# Side-chain review of a minibinder against PdeM

The site on PdeM, a ligase-associated DNA damage response endonuclease from Balneolaceae, poses a mixed chemical problem. It consists mostly of strands in which nonpolar side chains lie among charged and polar ones, so a binder has to cover greasy surface without leaving buried polar groups unpaired.

Target sequence: MESVSNSKTITIRNEKWLLLSEKAVFWKSKEMLILCDLHLGKSGHFRKSGIPAPGRINSKNLERLSYLIDQFVPKNVLILGDLFHSSANREWFEFEEWLQKNSDTEFTLVTGNHDILHNTFYKAANFELHSELKIGPFLFVHDNGKATELPAGTTVVGGHIHPAVTLKGKGRQSLRFPAFIISDQRILLPAFGEFTGLHAIALNETDKAYALVEEHIISINS

Starting minibinder, 66 residues: SLEDYGKIPFTATVADKDGEQVVYDVTAYFGEYGNAEFEVDNGEISENPKLAEILEIIARLWRELQ

Predicted structure:
């Protein structure tokens, strides 16, 4: 068992971004790790609904995040919404304990639809909270569909829809892979959290898609 | 014949033996009954084990969908 992460360096708005097979981005000049849709608490939701779910989903996702923090030693972790799903008491205390083990790292949350915990939880854990956050040429949001008019030279970065690309063969079947979808106007990040759904994106002529095939990244350009 | 398959071009960026990233231009052909074939325009599948691994994963997943 080796931690073999593949990555792809891209340049967008003259900034170097490292796309990671772990479904996150490292923005080198800011020493910032960016991810979205962690969905802590989702297994608790399934248990309350009577749906069987793996009991280790939250800890595995936090282990994956710990791995990235250990590898990249970011100054800041930027989470683009949906940090918690819907029911978070036990999962919040697990997460808070995890945060104490990572106290040298700053955490920033751009709030999303499912971040329904009271802001007091986040503030007590020293999270920096924003409804949107502009850093250089990038406007970070949870849901790109909420951004309407943009200044020239601005790229909107978000998640929420759990983007995927589709490889279609003949017949009715297709393969879907989570993907980064990138253009000058917007970047859609794949969901970081395991056990998430996928939404296939129809690529236009200016989109570049980087699909995640297990630990590998492939580029799909139409 | 591959003309009857669904045809999908993509690129794969993989490390070579020295750790340098190499970009391969690949065309995937997805047929009925779980058949998948690949052409590499600028190389051979056998020259890079990571490329072969990617293509084997895609072929397996296609087969499992059928």
């Amino acid at each position: 068992m080796e931690s073999v992460s593949n990555s792809k360096t891209i340049t967008i708005r003259n900034e170097k971004w490292l796309l990671l097979s772990e479904k996150a981005v490292f923005w080198k000049s800011k020493e910032m790790l960016i991810l979205c849709d962690l969905h802590l608490g989702k297994s608790g939701h399934f248990r309350k609904s009577g749906i069987p779910a793996p009991g280790r989903i939250n800890s595995k996702n936090l282990e994956r995040l710990s791995y990235l923090i250990d590898q990249f030693v970011p100054k800041n972790v930027l989470i683009l919404g949906d940090l918690f799903h819907s029911s978070a008491n036990r999962e919040w205390f697990e997460f808070e304990e995890w945060l104490q083990k990572n106290s040298d790292t700053e955490f920033t949350l751009v709030t999303g639809n499912h971040d329904i915990l009271h802001n007091t939880f986040y503030k007590a854990a020293n999270f920096e909270l924003h409804s949107e956050l502009k850093i250089g040429p990038f406007l970070f949001v949870h849901d790109n569909g909420k951004a309407t008019e943009l200044p020239a030279g601005t790229t909107v970065v978000g998640g929420h829809i759990h983007p995927a690309v589709t490889l279609k063969g003949k017949g009715r079947q297709s393969l879907r892979f989570p993907a980064f979808i990138i253009s000058d106007q917007r970047i859609l990040l794949p969901a970081f959290g395991e056990f998430t759904g996928l939404h296939a994106i129809a690529l236009n002529e200016t989109d570049k898609a980087y699909a995640l095939v297990e630990e590998h990244i492939i580029s799909i350009n139409s | 014949s591959l003309e009857d398959y669904g045809k999908i071009p993509f690129t794969a960026t993989v490390a070579d033996k020295d750790g340098e990233q190499v970009v391969y231009d690949v065309t995937a052909y997805f047929g009925e009954y779980g058949n998948a074939e690949f052409e590499v325009d600028n190389g051979e599948i056998s020259e890079n084990p990571k490329l072969a691994e990617i293509l084997e994963i895609i072929a397996r997943l296609w087969r499992e969908l059928q």

Nothing here comes from an assay: the structures and all effects on binding are a model's predictions. Each mutant is made from, and compared with, the best design so far, called the template.

## F30→H

Binder F30, in the second strand, rests against target L167 and G169 and pairs its backbone with that of K170. When F30→H is modeled, it appears to impair binding. The mutant has no reliable predicted placement, but histidine is probably too polar to replace a phenyl ring beside leucine.

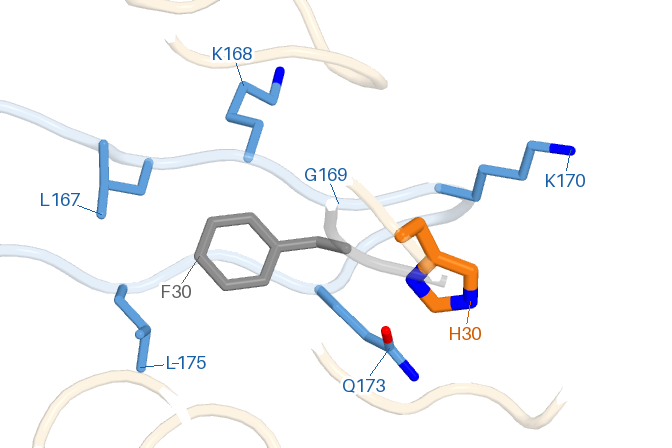
F30→H, with the old side chain gray, the new one orange, and target residues including L167, G169 and K170 blue. These views use one predicted model apiece and draw its polar contacts as dashes; only those that persist from model to model count as bonds in the text.

## D4→Q

Binder D4, in a loop, hydrogen-bonds through its backbone to target K170. The binder bearing D4→Q is predicted to perform like the template. Glutamine keeps that bond, which suggests the acidic side chain is dispensable.

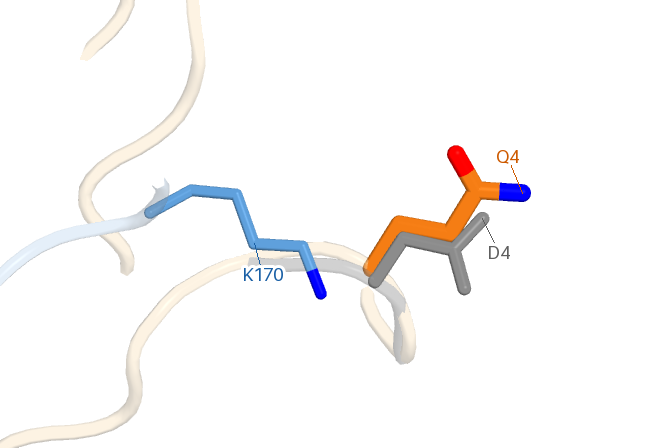
D4→Q beside target K170.

## G6→S

Binder G6, in the first strand, only grazes target K168, G169 and K170. The G6→S mutant is computed to be as good a binder as the template. Serine lies against target G169 and hydrogen-bonds to the backbone there and at K170, perhaps only repaying the cost of displacing water.

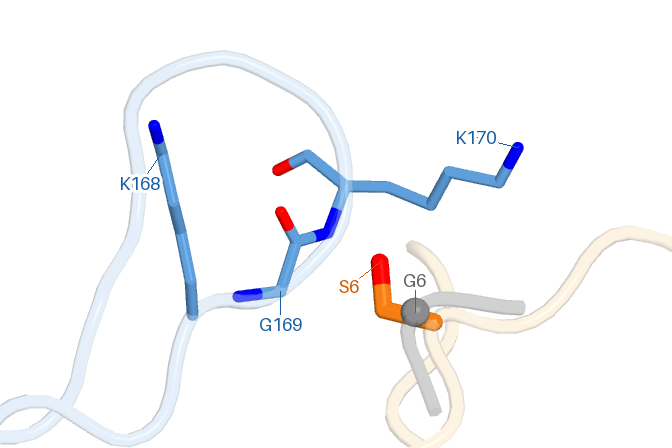
G6→S with target K168, G169 and K170.

## I54→H

Binder I54, on the helix, leans on target H216. With I54→H, binding drops sharply, per the model. No dependable pose emerges, though a flat, polar ring plausibly suits the nonpolar neighbors of target H216 poorly.

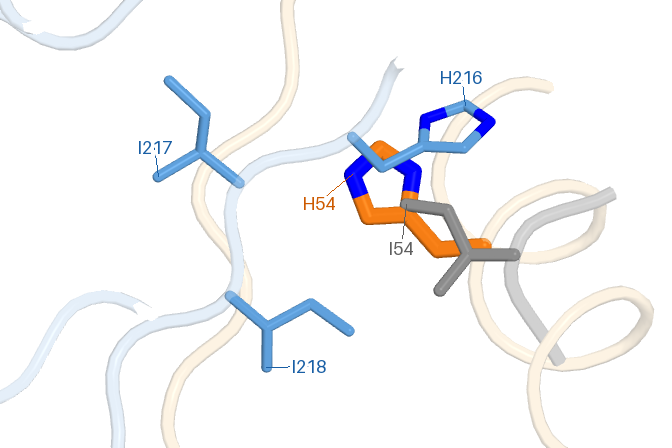
I54→H with target H216, I217 and I218.

## A12→S

Binder A12, in the first strand, sits at the fringe of target I218. The mutation modeled here is A12→S, and it appears to leave binding unaffected. Serine makes the same marginal contact, so there seems to be room for a small hydroxyl.

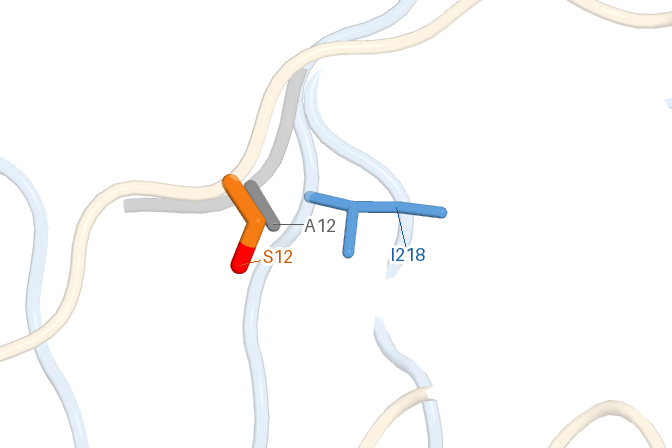
A12→S beside target I218.

## I54→A

I54→A trims the binder side chain that meets target H216 to a methyl group. This mutant is predicted to underperform the template. Its placement is uncertain, but lost nonpolar contact is a likely cause.

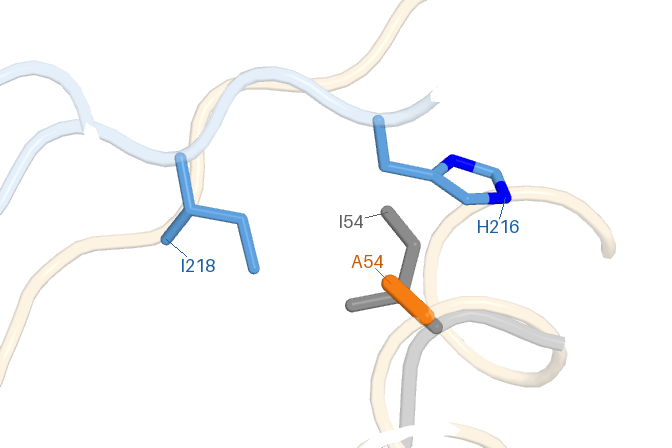
I54→A with target H216 and I218.

## I54→M

I54→M replaces the binder's isoleucine against target H216 with a longer, unbranched chain. The mutant is expected to be a worse binder than the template. With no trustworthy pose, contacts cannot explain this; hydrophobicity alone seems insufficient, and methionine's flexibility may carry a cost.

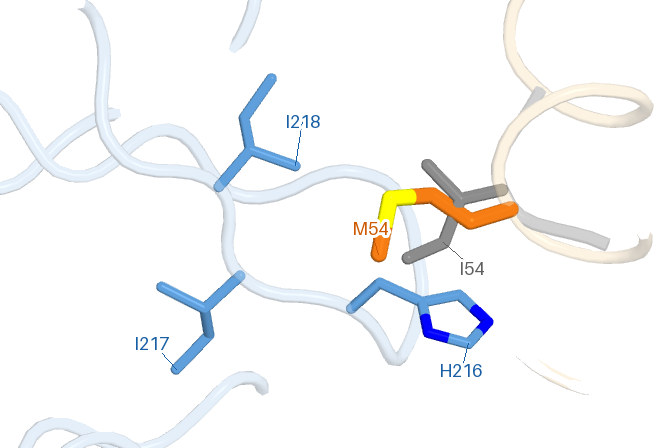
I54→M with target H216, I217 and I218.

## T13→W

Binder T13, in the first strand, lies against target K8 and hydrogen-bonds to it. With T13→W, modeled binding holds steady. Tryptophan gives up the bond but touches both target K8 and S219, so the wider contact may offset the loss.

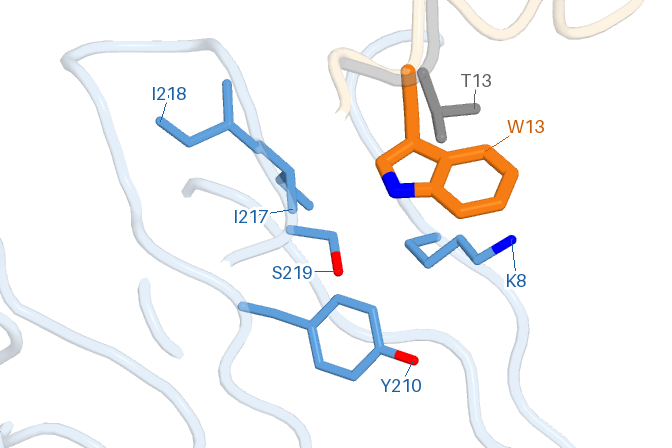
T13→W with target K8, Y210, I217, I218 and S219.

## Y5→F

Binder Y5, in a loop, just brushes target K170. Modeling Y5→F suggests no real change in binding. Phenylalanine has no persistent target contact, consistent with a position that contributes little directly.

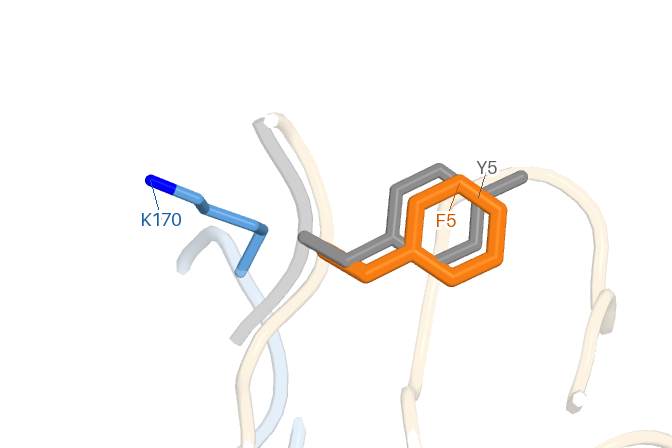
Y5→F with target K170.

## L61→W

Binder L61, on the helix, nestles against target L175 and F177. The binder bearing L61→W underperforms the template in the prediction. The model cannot place it with confidence; the indole may be too bulky for this nonpolar patch.

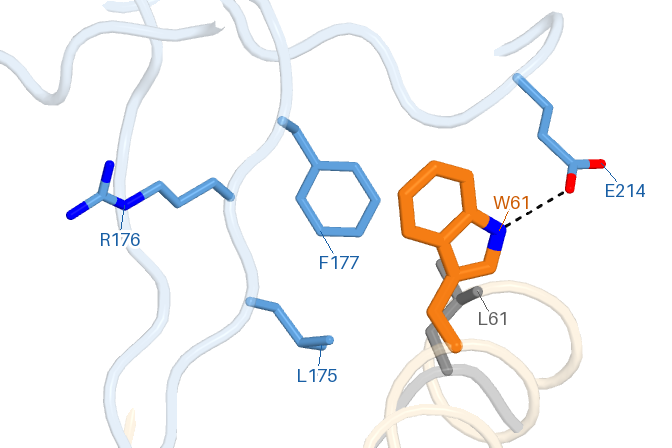
L61→W with target L175, R176, F177 and E214.

## I54→L

The template is still the starting design, and I54→L shifts a branch in the side chain that meets target H216. The mutant is predicted to be a far better binder and becomes the template. Leucine reaches target V213 and I218 as well as H216, while binder I57 loses touch with V213. Since histidine, alanine and methionine all fare worse than isoleucine, the likely preference is for a nonpolar chain of this size, ideally branched farther from the backbone.

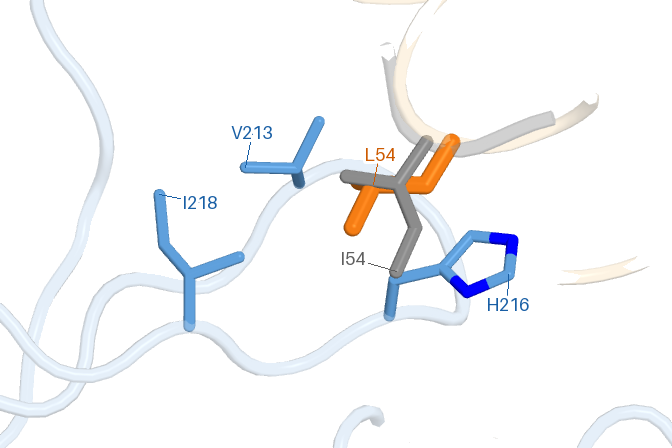
I54→L with target V213, H216 and I218.

## L65→A

Binder L65, near the helix end, covers target Q173, S174 and L175 in the new template. After L65→A, binding holds steady, per the model. Alanine only skims those residues, and binder F30 loses contact with target L175. The packing at this edge is apparently expendable.

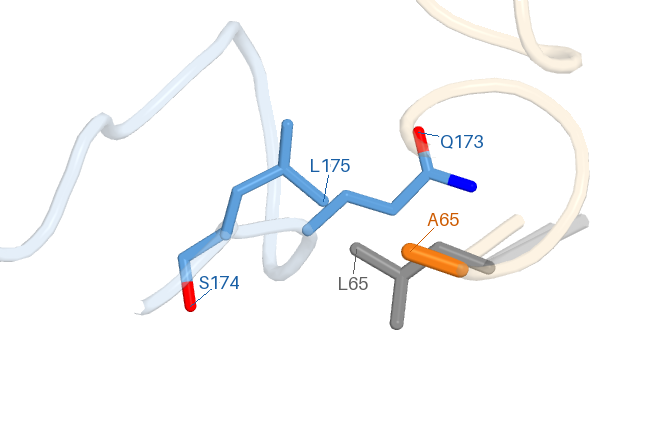
L65→A with target Q173, S174 and L175.

## A15→L

Binder A15, in the first strand, has no lasting target contact. What is modeled is A15→L, and it appears to leave binding unchanged. Leucine reaches target S5, while binder L65 loses target Q173. Laying a nonpolar chain on a polar loop residue probably offers little.

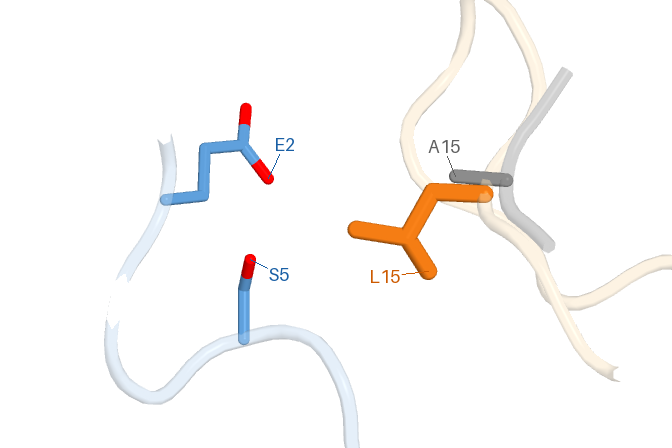
A15→L with target E2 and S5.

## I8→V

Binder I8, in the first strand, sits against target L167. The binder bearing I8→V is predicted to outperform the template, and the mutation is carried forward. Valine keeps that contact, and the backbones of binder D4 and F30 regain hydrogen bonds to target K170 that the starting design also has. The smaller side chain may let the neighboring backbones settle together.

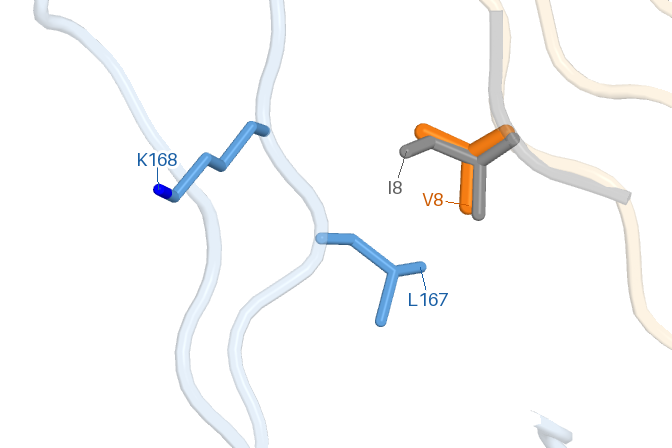
I8→V with target L167 and K168.

## V23→D

Binder V23, in the second strand, makes only glancing contact with target K8. The V23→D mutant is computed to be a better binder than the template and replaces it. Aspartate forms a salt bridge with that lysine; binder Q21 also gains contact with target V4, and binder E53 a hydrogen bond to target H216. Charge pairing is the likeliest reason, possibly helped by those other contacts.

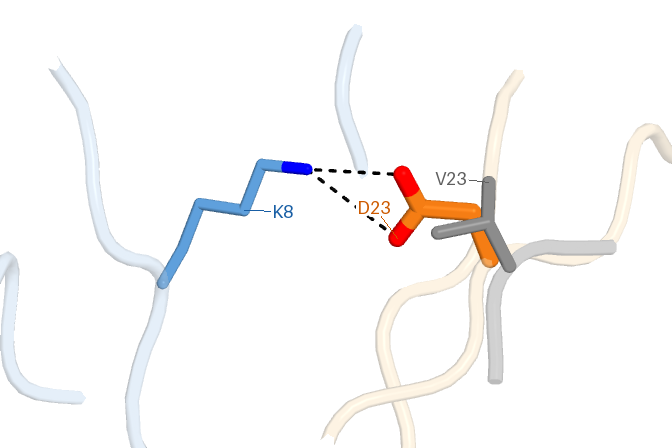
V23→D beside target K8.

## A12→K

Binder A12 now lightly touches target I217 and I218. With A12→K, predicted binding drops. Lysine lies along target H216 and hydrogen-bonds to it, but binder T13 loses its contact with target K8 and its backbone pairing with I217, and binder A15 leaves target S5. Because serine is tolerated on an earlier template, the long, charged chain may be pushing the strand out of alignment.

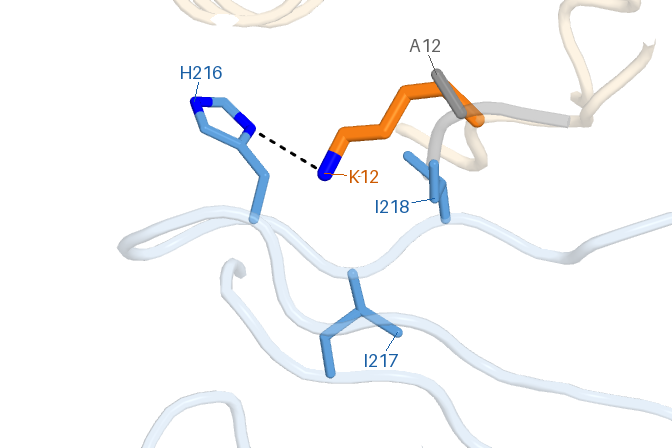
A12→K with target H216, I217 and I218.

## T11→E

Binder T11, in the first strand, pairs backbone to backbone with target S219. When T11→E is modeled, binding appears unaffected. Glutamate keeps the pairing and adds a hydrogen bond to target S219 and a salt bridge with target K8, while binder Q21 loses target V4. With binder D23 already engaging that lysine, another acid may be redundant.

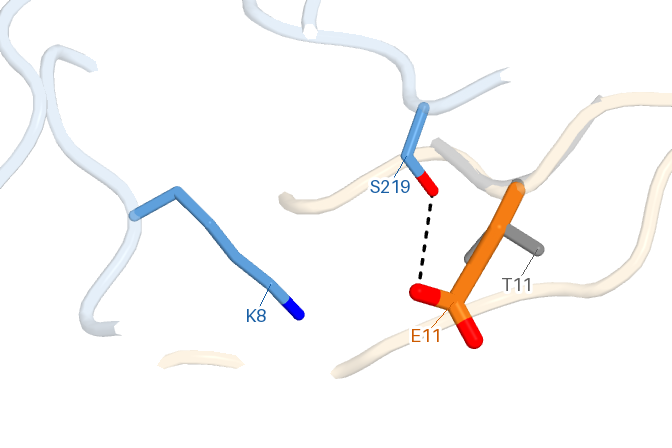
T11→E with target K8 and S219.

## I8→V/V23→D/I54→L

The best design carries I8→V/V23→D/I54→L. It is predicted to bind far better than the start, and its interface is modeled with confidence.

Final sequence: SLEDYGKVPFTATVADKDGEQVDYDVTAYFGEYGNAEFEVDNGEISENPKLAELLEIIARLWRELQ

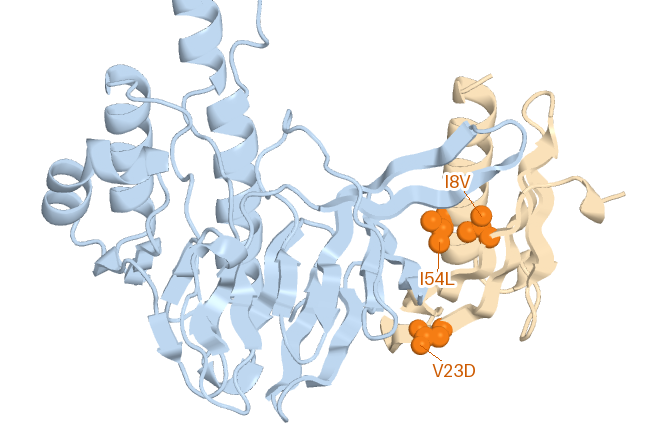
The final complex, with the target pale blue, the binder pale orange and the side chains of I8→V/V23→D/I54→L as orange spheres.

## What this target wants

The predictions favor closely fitted nonpolar side chains. The strongest preference is for leucine at binder position 54, spanning target V213, H216 and I218. They also favor valine at 8 and phenylalanine at 30 against target L167, and leucine at 61 against target L175 and F177. Binder W62 covers target G169 and Q173 through L175, although no mutant tests it.

The favored polar contacts are an aspartate at binder 23 facing target K8, and backbone pairing of binder 11, 13 and 30 with target S219, I217 and K170, respectively. The salt bridge from binder R60 to target E214 appears in both the starting and final designs but is also untested.

The predictions argue against histidine at binder 30 or 54, alanine or methionine at 54, tryptophan at 61 and lysine at 12. The mutations tried at 4, 5, 6, 11, 13, 15 and 65 change little, even where they add contacts, so an extra contact alone is weak grounds for expecting tighter binding.